# Designing a minibinder for an EVE domain-containing protein

The target is an EVE domain-containing protein from Chloroflexota.

Target sequence: MANNYWMIVQTEENYKITSDRGFDLVGLTKRQRKRAQRMEPEDRLLFYISGSRKWAASAYVESECFEDEEIIWESIGTRNEIYPYRAKIRKGIALKPDKYINGLELGPTLEYTKRWSPKLWYLAFVDTIHLLPQRDFNLIENEMRRTLKKKLVEVKAENDS

Starting binder sequence: SAKDLTPEEKDALQAEFLTGVLQEVKLEGVEFIDGLISREAKEYARKMGMSVEEVVREYKAVLRQALRLLRERSDEQDGN

Modelled complex:
């Protein structure tokens, strides 16, 4: 079976919790039970921060979905969300905040957003989890790799001059 | 004031408003979309120096189309 490529949409606060844990676990809302239950080991994750509209990290799914009631992530407003559908994960690429991939340039170019107004591409990302085309996942993760490589080249150039 | 907002601040307010409407519609249903737009528009309209009527006129069609696309996509991604 081909692997799935998921995008997880988190607030800045909840992404910080995920990052501070070292990317060991992802939690999904009660409303997204069906999508959460489709996650399988070897699937990929991409973390999108909704408020800033940037991609921050990638990860690998390491378990099937399971339920847990431990309070880890914060509920938004009065929704009383505990994110009960969980999967074990491990870190792929995790960028520092100043290097997050800005959605303003890449967001309008995705297959996932092509039916949306280019100015309003971010409306495609309203749910907390999305199944992405592999091409879109790869485009964004490759941009993360380029950002890391570009920084290294720039540091070497400054040191050589 | 609205005239002191940078393009980036205006973009962020628009994104917050439109995303908020779509999130609330998913909770209440499409038949309430006109009322939801009007409720969510009050703070956005105030900050942007627009009337609520202008905001509704500007965004109603795009929000209805966005909701239709989101519902089609949800059926596909839920495995239905």
């Amino acid at each position: 079976m081909a692997n799935n490529y998921w995008m997880i949409v988190q607030t800045e606060e909840n992404y910080k919790i995920t990052s501070d844990r070292g990317f060991d676990l992802v939690g999904l809302t009660k409303r997204q039970r069906k999508r959460a239950q489709r996650m399988e080991p070897e699937d990929r994750l991409l973390f999108y921060i909704s408020g800033s509209r940037k991609w921050a990290a990638s990860a690998y799914v390491e378990s099937e979905c399971f339920e847990d009631e431990e309070i880890i992530w914060e509920s938004i407003g009065t929704r009383n969300e505990i994110y009960p559908y969980r999967a074990k994960i491990r870190k792929g690429i995790a960028l520092k905040p100043d290097k997050y991939i800005n959605g303003l340039e890449l967001g309008p170019t995705l297959e996932y957003t092509k039916r949306w107004s280019p100015k309003l591409w971010y409306l495609a990302f309203v749910d907390t989890i999305h199944l992405l085309p592999q091409r879109d996942f790869n485009l964004i993760e490759n941009e993360m790799r380029r950002t890391l490589k570009k920084k290294l080249v720039e540091v070497k150039a400054e040191n050589d001059s | 004031s609205a005239k002191d907002l940078t393009p980036e601040e205006k973009d962020a307010l628009q994104a917050e408003f439109l995303t908020g409407v779509l999130q609330e519609v998913k909770l209440e249903g499409v038949e309430f979309i006109d009322g939801l737009i009007s409720r969510e528009a009050k703070e956005y309209a105030r900050k942007m120096g627009m009337s609520v009527e202008e905001v509704v006129r500007e965004y109603k069609a795009v929000l209805r189309q966005a909701l239709r696309l989101l519902r089609e996509r949800s059926d596909e991604q839920d495995g239905n």

All structures and binding effects here are computational predictions, with no experimental measurements behind them.

## 1. R73K

The starting binder is the first template, meaning the best design so far. Its R73, in helix 3, rests against target Y112 and hydrogen-bonds to that residue's backbone. What does the mutation R73K do?

Predicted binding is about the same, so the template stays. Lysine loses the hydrogen bond but lies against both Y112 and target W116, which may compensate.

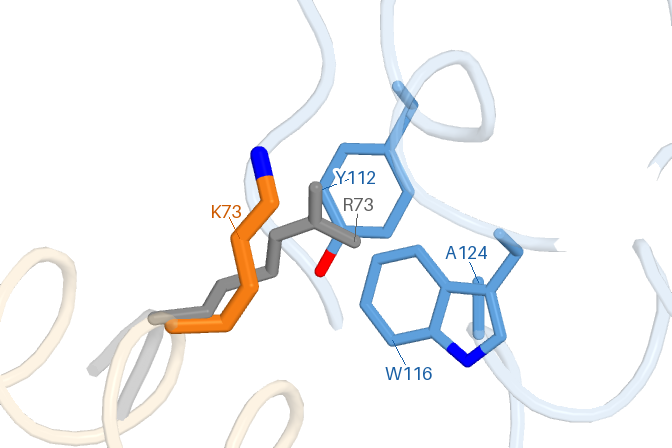
R73K beside target Y112, W116 and A124, with the old side chain gray, the new one orange and target residues blue. These views use one predicted model apiece and draw its polar contacts as dashes; the text goes by what most predictions agree on, which may be fewer bonds.

## 2. E28D

Binder E28, in helix 1, has no lasting contact with the target. Does shortening it with E28D matter?

The modelled interaction gets stronger, and this design becomes the template. D28 meets target R79 in a salt bridge, probably because the shorter side chain places its charge better. Several helix 3 contacts also shift, so the bridge may not be the whole explanation.

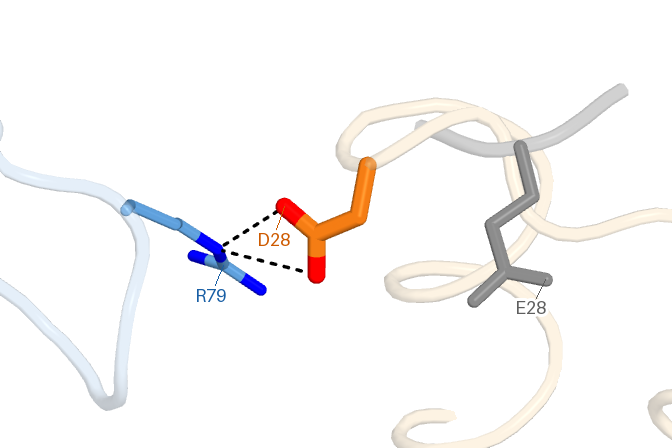
E28D and target R79, with the old binder superimposed on the new pose.

## 3. D11S

Binder D11, in helix 1, forms a salt bridge with target R53. What happens when D11S removes the charge?

Predicted binding holds roughly steady, and the template is kept. Serine only grazes R53, suggesting that the bridge adds little, as is common for ion pairs exposed to water.

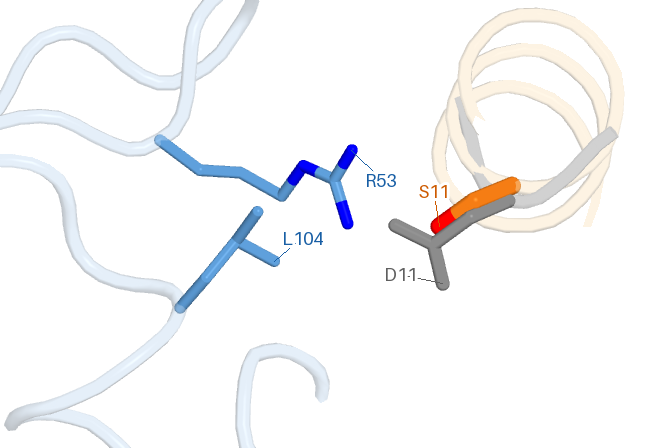
D11S near target R53 and L104.

## 4. L70K

In helix 3, binder L70 nestles against target W116, A124 and V126. How does L70K fare?

The modelled interaction gets weaker, and the mutation is dropped. Lysine keeps V126 and pairs with target D127, but leaves W116 and A124. Binder K26 and D28 also lose their salt bridges. The new ion pair apparently cannot replace leucine's fit on this nonpolar patch.

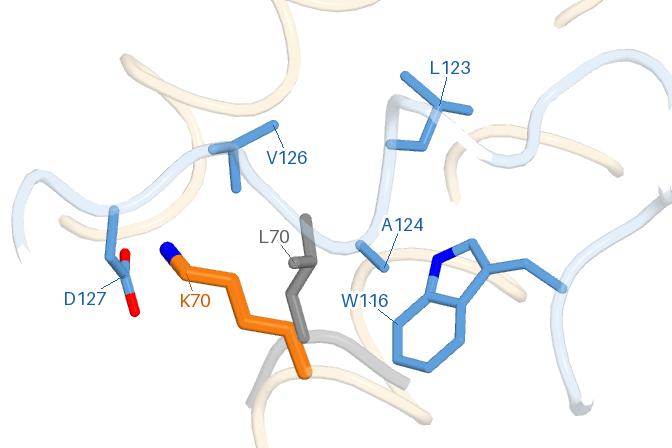
L70K among target W116, L123, A124, V126 and D127.

## 5. A12G

Binder A12, in helix 1, just brushes target R53. What is the effect of removing its methyl group with A12G?

There is no clear change in predicted binding, and alanine stays. Glycine is equally marginal to the interface. Neighboring D11 loses its bridge to R53, again at little apparent cost.

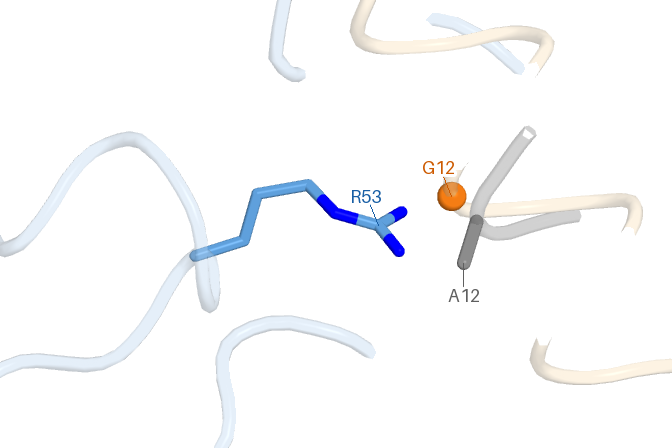
A12G next to target R53.

## 6. Q14W

In the template, Q14 of helix 1 makes only glancing contact with target L120 and Y122. What follows from the much bulkier Q14W?

Predicted binding is reduced, so glutamine remains. Tryptophan does settle against L120, but binder A15 loses target R53, R73 loses target W116, and Q77 loses its hydrogen bond to target Y112. Other contacts form, so the cause is uncertain, though the ring may shift how the binder sits.

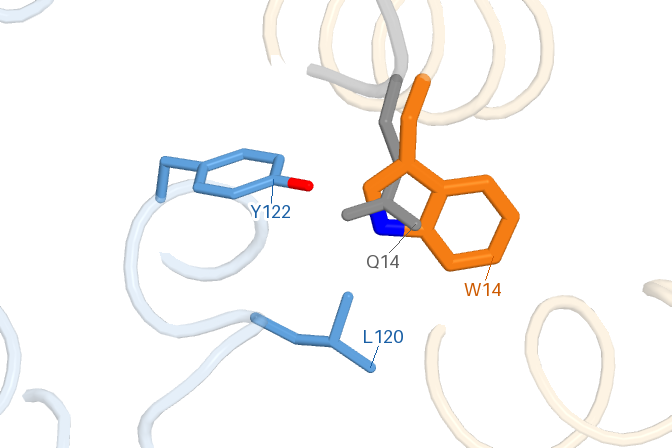
Q14W alongside target L120 and Y122.

## 7. S74K

Binder S74, in helix 3, hydrogen-bonds to target R35 and D127. How does the interface respond to S74K?

The modelled interaction is about as strong as before, and the template stands. Lysine gives up both bonds and only skims R35. New contacts, including binder A66 with target L123 and binder Q77 with target Y112, may offset the loss.

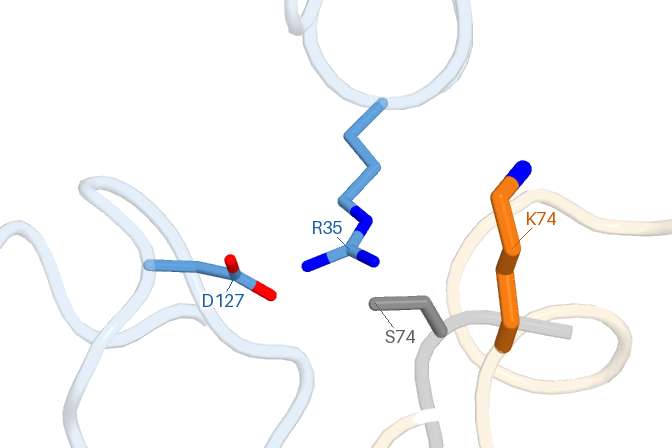
S74K with target R35 and D127.

## 8. Q14N

Binder Q14 still sits at the fringe of target L120 and Y122. What about Q14N, which keeps the amide on a shorter side chain?

This design is set aside because predicted binding is reduced. Asparagine grazes the same residues, and the contacts do not explain the decline. Its poorer tendency to form helices is one possibility. Both a larger and a smaller residue now trail glutamine here.

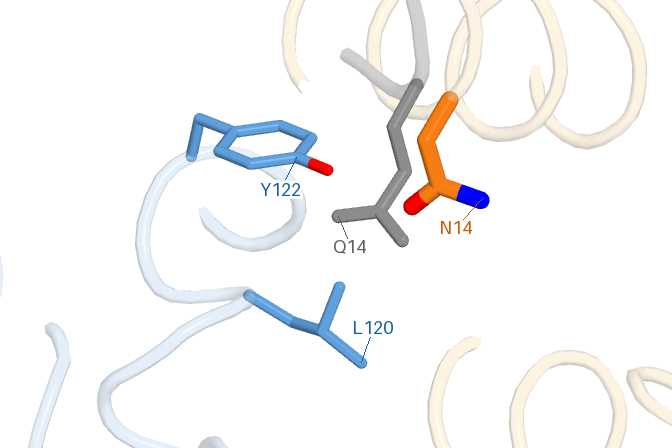
Q14N alongside target L120 and Y122.

## 9. L22V

Binder L22, in helix 1, lies across target L123 and V126. Does the smaller side chain of L22V make a difference?

Predicted binding is essentially unchanged, and leucine is retained. Valine reaches only V126, which binder K26 now also touches. Keeping part of the nonpolar contact seems sufficient.

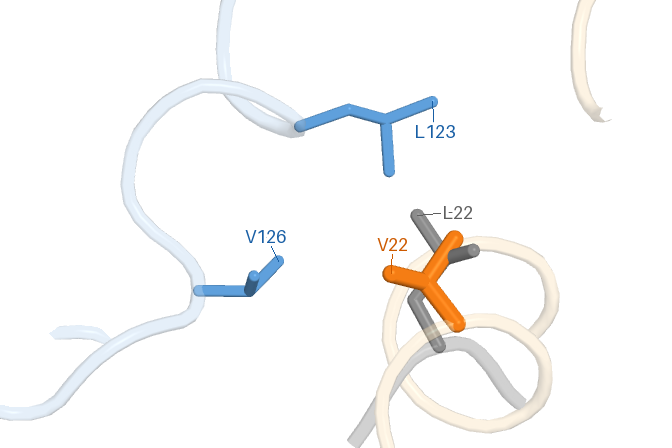
L22V facing target L123 and V126.

## 10. R73Q

Binder R73 now leans on target Y112 and W116 and hydrogen-bonds to both the side chain and backbone of Y112. What does the neutral amide of R73Q bring?

Predicted binding is improved, making this the new template. Q73 stays against Y112 and hydrogen-bonds to Y112, W116 and the backbone of target A124. An amide can both donate and accept hydrogen bonds, which likely suits this site better than arginine or the lysine tried earlier. Shedding a positive charge near target R115 may also help.

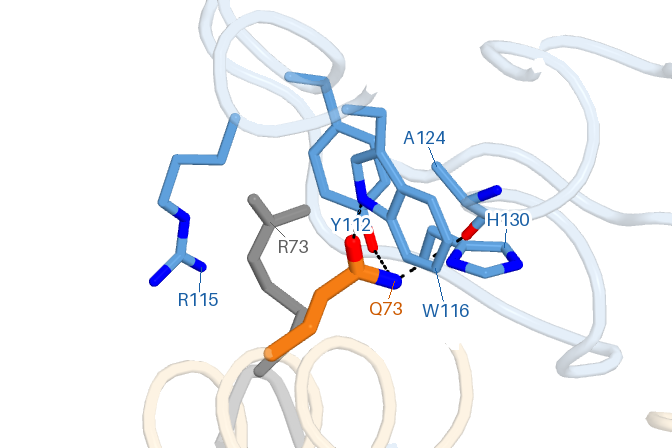
R73Q amid target Y112, R115, W116, A124 and H130.

## 11. T19E

Binder T19, in helix 1, lightly touches target Y122 and L123. What comes of adding a negative charge with T19E?

The modelled interaction weakens, so threonine stays. E19 forms a salt bridge with target R53, but binder D11 and A15 lose that arginine, and binder L70 loses target V126. Since the D11 bridge seems dispensable, the disturbed packing is the likelier cost.

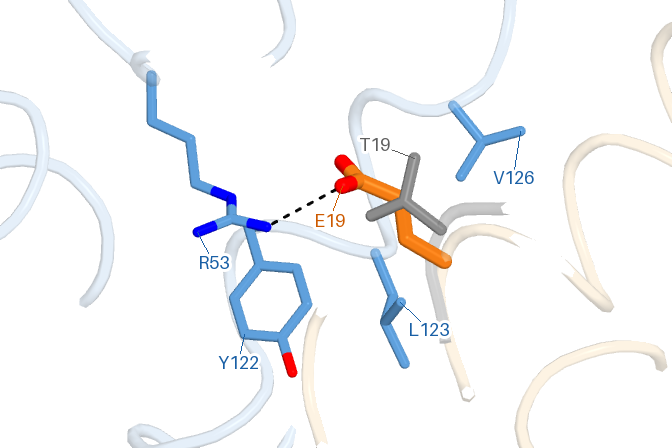
T19E near target R53, Y122, L123 and V126.

## 12. K26I

Binder K26, in helix 1, lies along target V126 and D127, forms a salt bridge with D127, and hydrogen-bonds through its backbone to target R31. How does the nonpolar K26I compare?

Predicted binding hardly moves, and the template is unaltered. Isoleucine keeps only the backbone bond, while binder L27 gains contact with R31 and D127. That neighbor may make up for the lost side-chain contacts.

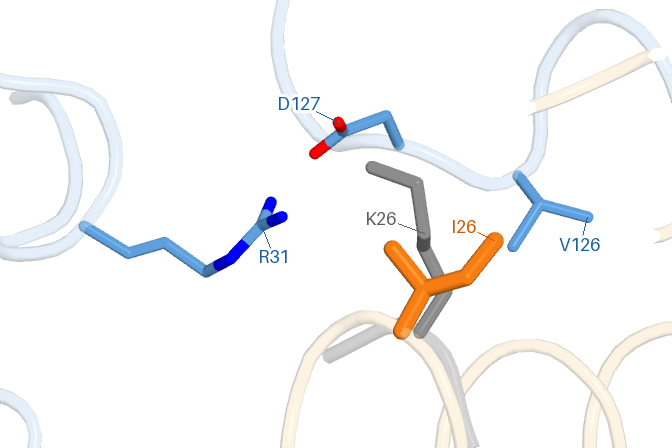
K26I with target R31, V126 and D127.

## 13. D11E

Binder D11 is still paired with target R53. What does the extra reach of D11E do?

The modelled interaction is comparable, so aspartate remains. Glutamate keeps the salt bridge, though binder A15 slips away from R53. Together with the serine result, this suggests a tolerant position.

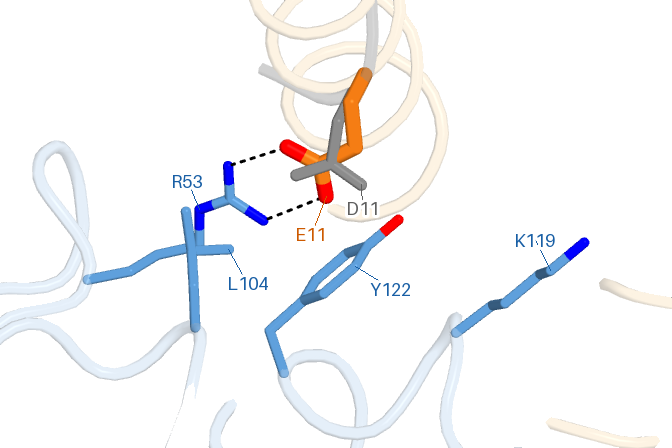
D11E near target R53, L104, K119 and Y122.

## 14. N80Q

N80, in the loop that ends the binder, scarcely meets target K34. Does lengthening it with N80Q change anything?

Predicted binding stays level, and the mutation is not carried forward. Glutamine finds no consistent partner, as might be expected at a flexible chain end.

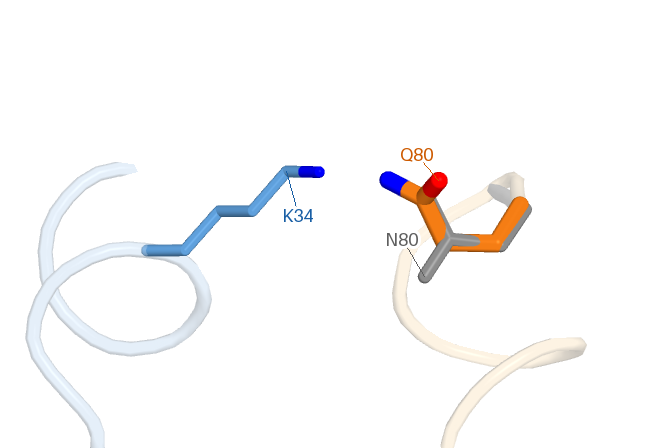
N80Q near target K34.

## 15. E76Q

Binder E76, in helix 3, forms a salt bridge with target R115. What results from neutralizing it with E76Q?

Predicted binding is much the same, and the template is retained. Q76 has no stable target contact. Binder E72 also pairs with R115, which may make the E76 bridge redundant.

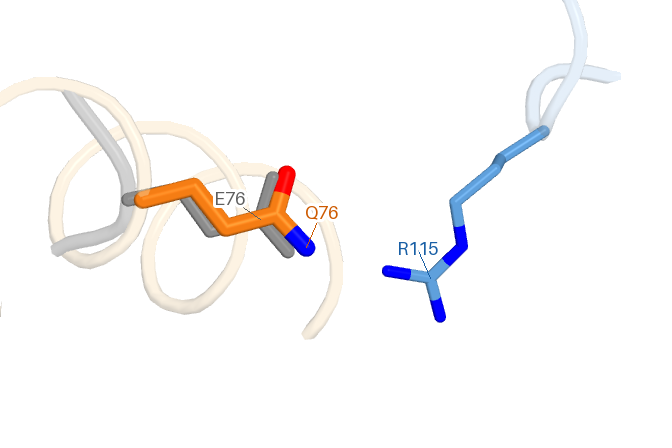
E76Q near target R115.

## The final design and what the target favors

The best design overall carries E28D+R73Q. Its predicted binding is greatly improved over the start, and its interface is modelled with confidence.

Final binder sequence: SAKDLTPEEKDALQAEFLTGVLQEVKLDGVEFIDGLISREAKEYARKMGMSVEEVVREYKAVLRQALRLLREQSDEQDGN

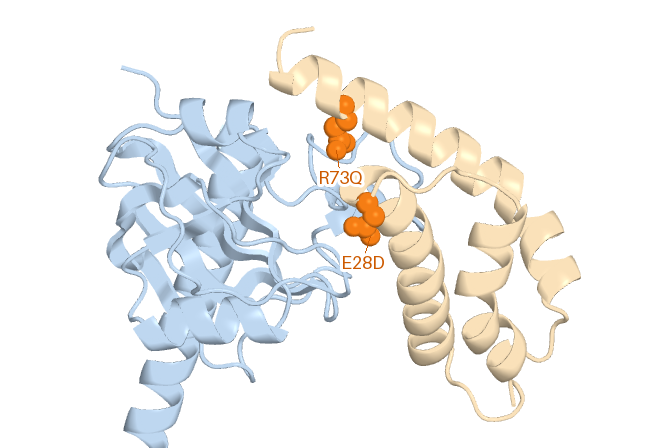
The final complex, with the target pale blue, the binder pale orange and the side chains that differ from the start as orange spheres.

The predictions favor a nonpolar center in which binder L18, L22, A66, L69 and L70 cover target W116, L123 and V126. Position 70 prefers leucine to lysine, while position 22 accepts valine. Beside this patch, glutamine at binder position 73 links target Y112, W116 and A124, and aspartate at position 28 pairs with target R79. Binder Q77 and D78 engage the region around target R35, although neither is tested by mutation.

Salt bridges from binder positions 11, 26 and 76 appear individually dispensable, and positions 12, 74 and 80 tolerate the substitutions tried. The predictions argue against lysine at 70, glutamate at 19, and tryptophan or asparagine at 14. A new contact is favored only when the rest of the interface accommodates it, so avoid gaining a salt bridge at the expense of existing packing.